# Edits to a nanobody against an Acinetobacter type IV pilin

The target is a type IV pilin protein from an unclassified Acinetobacter.

Target sequence: MKKSQLRAAQNDLVALSLVFENYYQRNLSYPNVDYADTNALIASTAFPQWSPSKKEIFEFSSAKVNAGKGYELLATAKSSSNLNGCILKITNTNTRTATTSCEGKTSW

Starting nanobody, numbered sequentially along the chain: QVQLVESGGGLVQAGDSLRLSCAASGRTSDLKTVAWFRQAPGKEREFVAAISLFIGLIYYADSVRGRFTISKDNAKNTVNLRMNSLKSEDTAIYYCAADSIFHLFDDIRPENFRYWGQGTQVTVSS

Backbone model:
């Protein structure tokens, strides 16, 4: 159960990273705006049809880096979940890190 | 360009409280993490507490957990460190640092922060 939830969130982050790369190809910049939660990401017209599969377990967010020259994407386990404290991160340089609450793995 | 200015240091007795403030100015909208570090004489700069400005996560060093509280004042654009039950071991120069990267707690080290204040001295006498 935890393993499948982690893989789903990882897949959701990878899908979001591809949407961000597509945005870059069209705009020659990543979004120069932070999106603090899943609803902000889904509501944005910049990210057509991205939707996470496990929104009840993880909250998704994106942070701008270097005025739109990079990004950080996060999946943060909700405090009510059995993965509380788990944060998954992927960057525009394909660095994939995690907190130890993600079943002890610090990378993915 | 971001400028950080610490204030609130001083000489106090063991058991007293102090409140440090870190005022940020300049292009602060890109900041994601603010941290307090401290450096005692003859020692390396060490982590004290950090707050994510992006999603509100807070981390403390074990040596200060339960005694220190980090918080953000959005109206004043300051990050504050309330230090209760001070001990002589807390004597150090306290530095505010900030960065535009969201740091997971294993990445909260001095070399990962771009912006630094000049520091404020806290001295705790017994």
């Amino acid at each position: 159960m935890k393993k499948s939830q982690l893989r789903a969130a990882q897949n959701d982050l990878v899908a979001l990273s591809l949407v961000f790369e597509n945005y870059y190809q069209r705009n020659l910049s990543y979004p120069n705006v932070d999106y603090a939660d899943t609803n902000a990401l889904i509501a944005s017209t910049a990210f057509p049809q991205w939707s996470p599969s496990k929104k009840e377990i993880f909250e998704f967010s994106s942070a701008k880096v270097n005025a739109g020259k990079g990004y950080e994407l996060l999946a943060t386990a909700k405090s009510s979940s059995n993965l509380n404290g788990c944060i998954l991160k992927i960057t525009n340089t394909n660095t994939r890190t995690a907190t130890t609450s993600c079943e002890g793995k610090t990378s993915w | 360009q971001v400028q950080l200015v610490e204030s609130g240091g001083g000489l106090v007795q063991a058991g007293d409280s102090l409140r440090l403030s870190c005022a940020a100015s300049g292009r602060t909208s890109d900041l994601k993490t603010v941290a307090w570090f401290r450096q005692a004489p003859g020692k390396e700069r060490e982590f004290v507490a950090a707050i994510s400005l992006f999603i509100g996560l807070i981390y403390y060093a074990d040596s200060v957990r339960g005694r220190f509280t980090i918080s953000k004042d959005n109206a004043k654009n300051t990050v504050n460190l309330r230090m209760n039950s001070l001990k002589s071991e807390d004597t150090a120069i306290y530095y505010c640092a900030a960065d535009s990267i969201f740091h997971l707690f294993d990445d909260i080290r001095p070399e990962n922060f771009r912006y630094w204040g000049q520091g404020t001295q806290v001295t705790v006498s017994s």

All structures and outcomes here come from comparing computed models, and none has been measured.

## Trial 1: F54H and Y59K

F54H with Y59K presumably makes the binder far inferior to the starting design, which remains the baseline. In CDR2, F54 lies against target D34 to A36, S61 to A63 and L74, while Y59 only grazes target I87. The variant cannot be placed reliably. A more polar ring may suit that broad patch poorly, but the lysine could also be responsible.

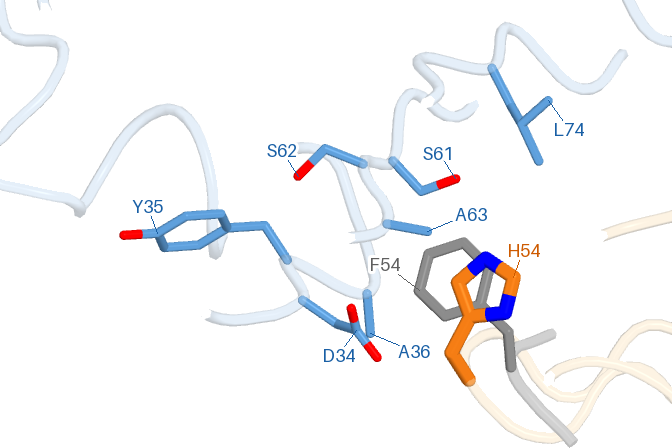
F54H near target D34 to A36, S61 to A63 and L74, with the old side chain gray, the new one orange and target residues blue. The close-ups each come from a single predicted structure, whose polar contacts are dashed; only those that persist from model to model count as bonds in the text.

## Trial 2: S100E and D107E

Modelled binding is stronger for the S100E, D107E variant, which becomes the baseline. Neither CDR3 position had a steady contact, and E100 still has none. E107, however, forms a salt bridge with target K89 and a hydrogen bond to target T97. The extra methylene probably brings its carboxylate within reach.

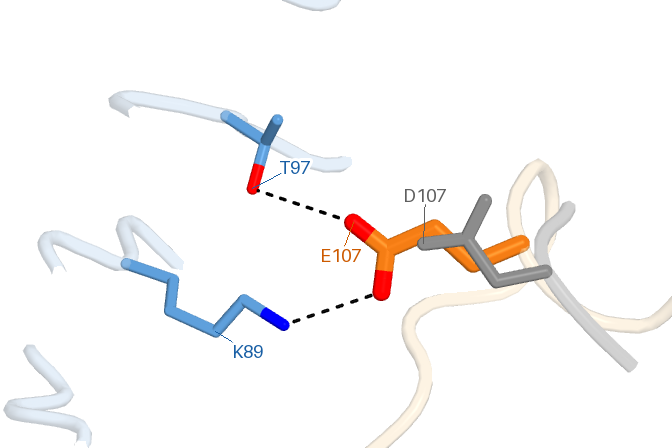
D107E beside target K89 and T97.

## Trial 3: I101H and F102P

Predicted binding after I101H and F102P is much stronger, and both are carried forward. In CDR3, H101 rests on target V65 and E72, as isoleucine did. P102 cannot donate a backbone hydrogen bond and gives up the one to target E72, but keeps the one to K89 and nestles against A63, E72 and L74. Binder E100 now bonds to the target's N66 backbone, and binder L104 reaches K89. Proline may set the loop in a better shape, though histidine's share is unresolved.

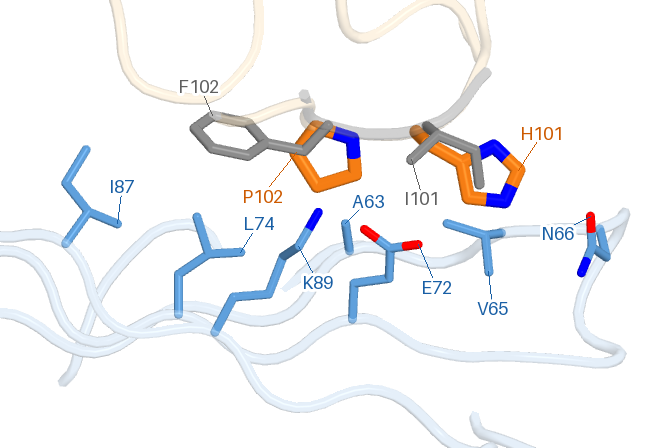
F102P and I101H among target A63, V65, N66, E72, L74 and K89.

## Trial 4: L104Y

L104Y severely compromises predicted affinity, so the baseline stands. In CDR3, L104 covers target I87, K89 and T97 to T99. Tyrosine keeps most of this and hydrogen-bonds to T97 and the A98 backbone. Meanwhile, binder E100, P102 and E107 lose contacts with target N66, L74 and T97, respectively. The larger ring seems to unseat the rest of the loop.

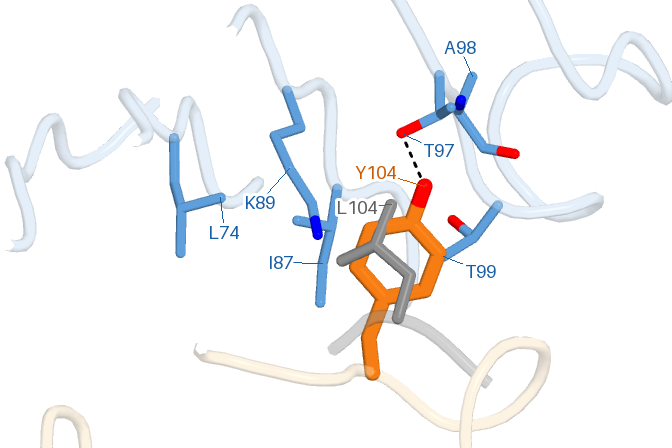
L104Y against target I87, K89 and T97 to T99.

## Trial 5: F54L

With F54L, the binder is expected to bind more tightly, making this the new baseline. Leucine keeps target D34, S61 and S62 but lets go of A63 and L74. Binder K32 now packs against target D34, its salt-bridge partner. The smaller side chain may let this edge of the interface settle more closely.

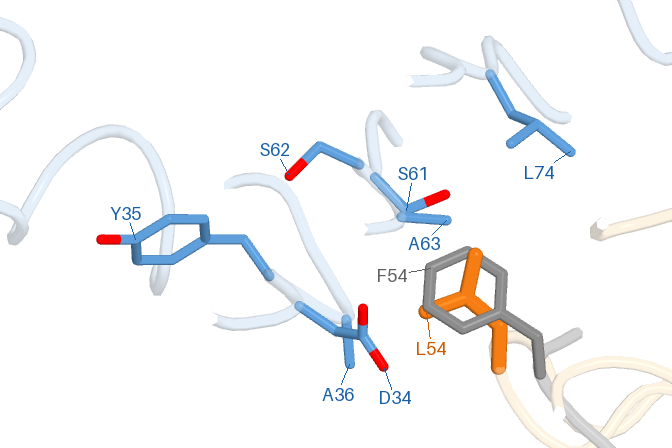
F54L beside target D34, S61 to A63 and L74.

## Trial 6: L57F and L104K

If L57F and L104K are tested together, they should come out far behind the baseline, which is retained. In CDR2, L57 only brushes target T76 and I87, whereas L104 is well packed. The variant has no dependable binding mode. A lysine next to target I87 and K89 would plausibly bring charge repulsion to a nonpolar contact, although L57F may contribute too.

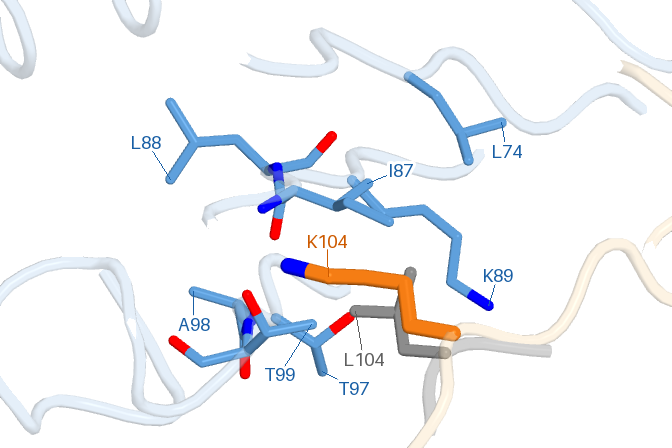
L104K laid onto the earlier design's pose, near target I87, K89 and T97 to T99.

## Trial 7: E100D and P102G

E100D with P102G presumably leaves the binder much weaker than the baseline, and neither is kept. D100 still bonds to the target's N66 backbone but loses glutamate's packing on V65. G102 makes backbone hydrogen bonds to target E72 and K89, yet has no side chain to cover A63 and L74. Binder K32 and L54 also lose packing. Lost surface and a looser loop are both likely costs.

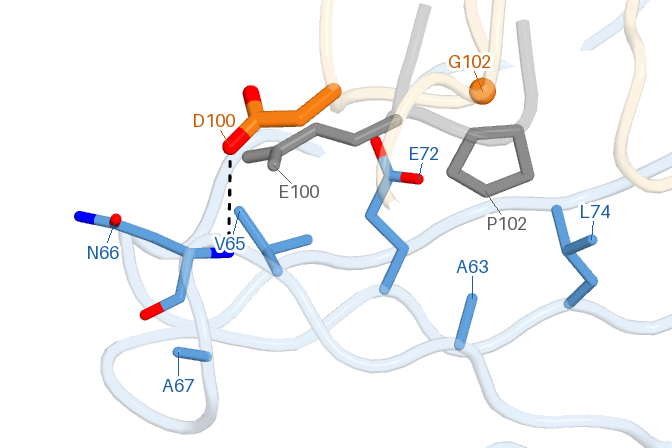
P102G and E100D near target A63, V65, N66, E72 and L74.

## Trial 8: L54G and I55L

The L54G, I55L variant is modelled as binding far less strongly, leaving the baseline unchanged. Glycine abandons target D34, S61 and S62, and binder K32 no longer packs on D34. Position 55 is marginal with either side chain, so the emptied position 54 is the likelier cause.

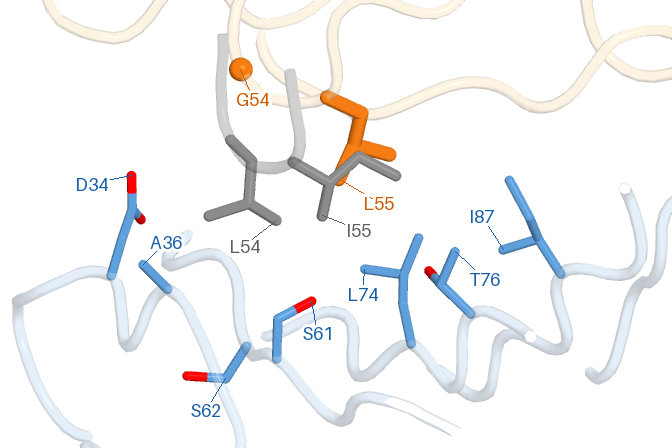
L54G and I55L near target D34, S61, S62, L74, T76 and I87.

## Trial 9: K32W

Predicted binding after K32W is much weaker, so lysine stays. In CDR1, K32 makes a salt bridge with target D34 and a hydrogen bond to the K64 backbone. Tryptophan still packs on D34 and A63 and hydrogen-bonds to D34, but loses both of those links. Binder L54 also slips off target D34 and S62. A bulky neutral ring appears a poor substitute for a slender cation.

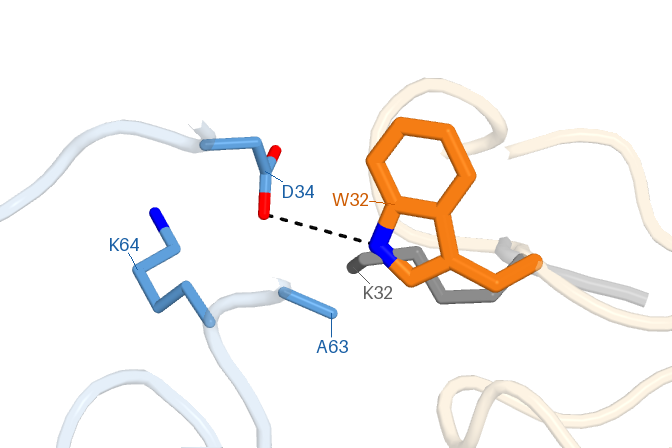
K32W beside target D34, A63 and K64.

## Trial 10: P102Y

P102Y sharply lowers computed affinity and is dropped. Tyrosine keeps target A63, L74 and the backbone bond to K89, trading packing on E72 for a backbone hydrogen bond. Binder L54 shifts from target S61 and S62 toward A36, and binder K32 loses its packing on D34. This single edit suggests that proline's compact shape is worth more than the restored hydrogen bond.

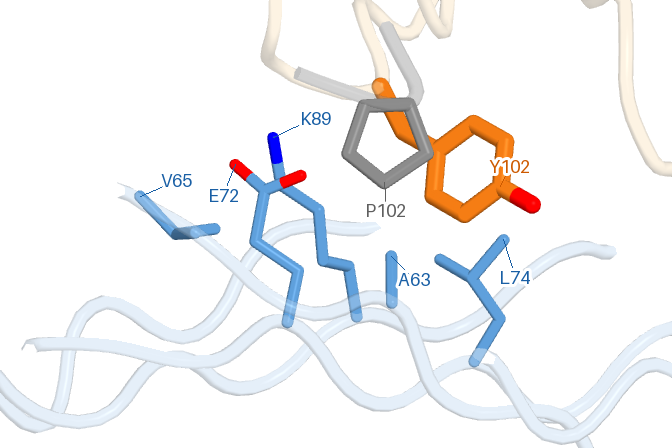
P102Y among target A63, V65, E72, L74 and K89.

## Trial 11: K32R and I55V

With K32R and I55V, the binder is expected to bind far less tightly, so the baseline holds. Arginine preserves the links to target D34 and the K64 backbone, but not lysine's packing on D34 and A63. V55 remains peripheral, and binder L54 loses target S61 and S62. Charge alone may be insufficient at position 32, though the valine's effect cannot be separated.

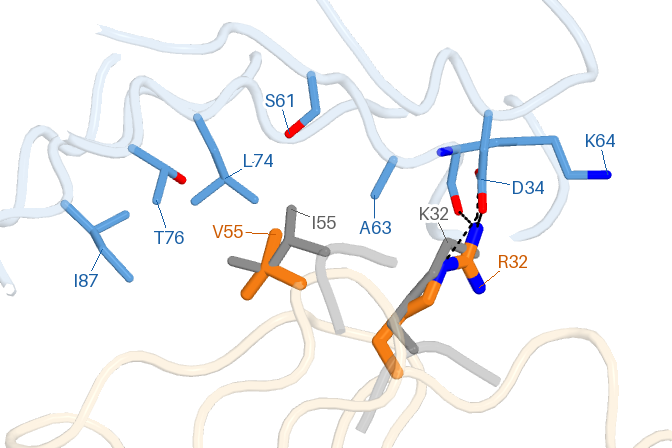
K32R and I55V near target D34, S61, A63, K64, L74 and T76.

## Trial 12: L54F and E100Q

If tested, L54F with E100Q should fall behind the baseline, and neither is adopted. Phenylalanine regains target A63, while binder K32 loses its packing on D34, mirroring trial 5. Q100 keeps the bond to the target's N66 backbone and adds another to that residue, but leaves V65. The phenylalanine alone could account for the decline.

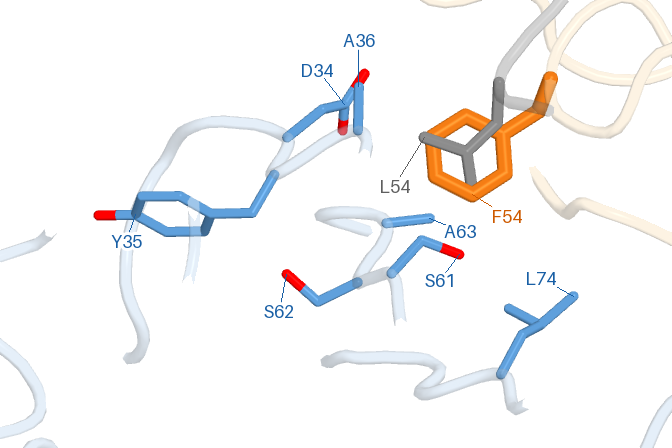
L54F beside target D34, S61 to A63 and L74.

## Trial 13: D30W and I55H

D30W with I55H presumably makes a far poorer binder, and the baseline is kept. In CDR1, D30 forms a salt bridge with target K64. Tryptophan replaces it with packing on K64, A67 and G68, while H55 hardly reaches the target, much like isoleucine. The added surface probably fails to repay the lost charge pair, although histidine may carry its own cost.

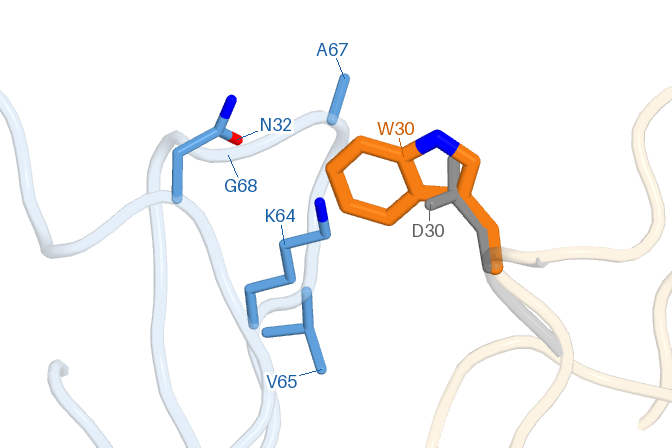
D30W near target K64, A67 and G68.

## Trial 14: L54G and E107N

Modelled binding is far weaker for the L54G, E107N variant, which is set aside. The edits remove both the side chain that rests on target D34, S61 and S62 and the charge that pairs with target K89. No reliable pose emerges, perhaps because separate anchors go at once.

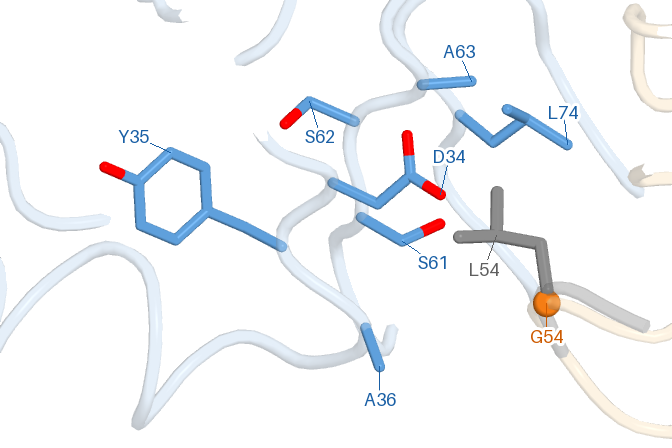
L54G laid onto the earlier design's pose, near target D34, S61 and S62.

## Trial 15: Y59E

Predicted binding after Y59E is about the same, and the baseline keeps tyrosine. Y59 only skims target I87, and glutamate makes no steady contact, so this position seems to contribute little.

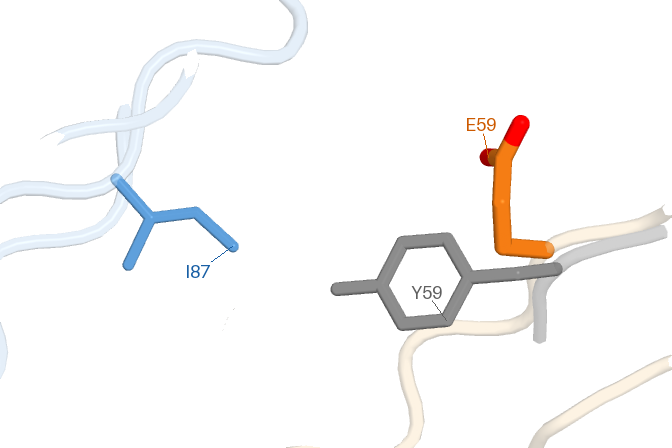
Y59E near target I87.

## Trial 16: E107S

E107S compromises predicted affinity and is not kept. Serine is short and neutral, and the salt bridge to target K89 disappears with nothing in its place. Together with trial 2, this suggests that the position needs both charge and reach.

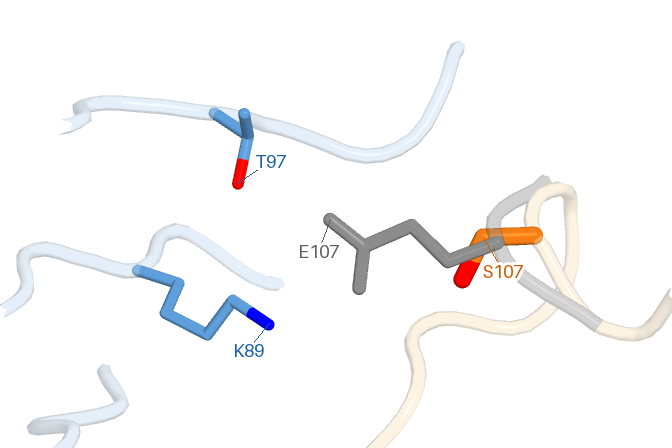
E107S near target K89 and T97.

## What the target wants

The best design is the trial 5 baseline, carrying F54L, S100E, I101H, F102P and D107E. Its interface is confidently modelled, and it is predicted to bind far better than the start.

Final sequence: QVQLVESGGGLVQAGDSLRLSCAASGRTSDLKTVAWFRQAPGKEREFVAAISLLIGLIYYADSVRGRFTISKDNAKNTVNLRMNSLKSEDTAIYYCAADEHPHLFDEIRPENFRYWGQGTQVTVSS

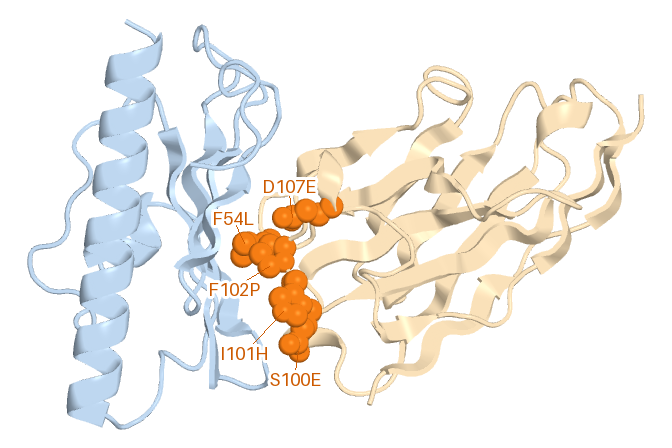
The final complex, with the target pale blue, the binder pale orange and side chains that differ from the start as orange spheres.

The predictions favor complementary charges at binder D30, K32 and E107, facing target K64, D34 and K89, respectively. Around these, they favor compact packing: binder L54 on target D34, S61 and S62, binder P102 on target A63, E72 and L74, and binder L104 on target I87, K89 and T97 to T99. Binder E100 and H101 cover target V65, N66 and E72, though neither was tested alone. Binder positions 55, 57 and 59 make little contact.

The models argue against aromatic rings at binder positions 32, 54, 102 and 104 and against losing the salt bridges. More tentatively, they disfavor glycine at 54 or 102 and lysine at 104. An added hydrogen bond or a wider footprint seems to be a poor trade when it displaces neighboring contacts.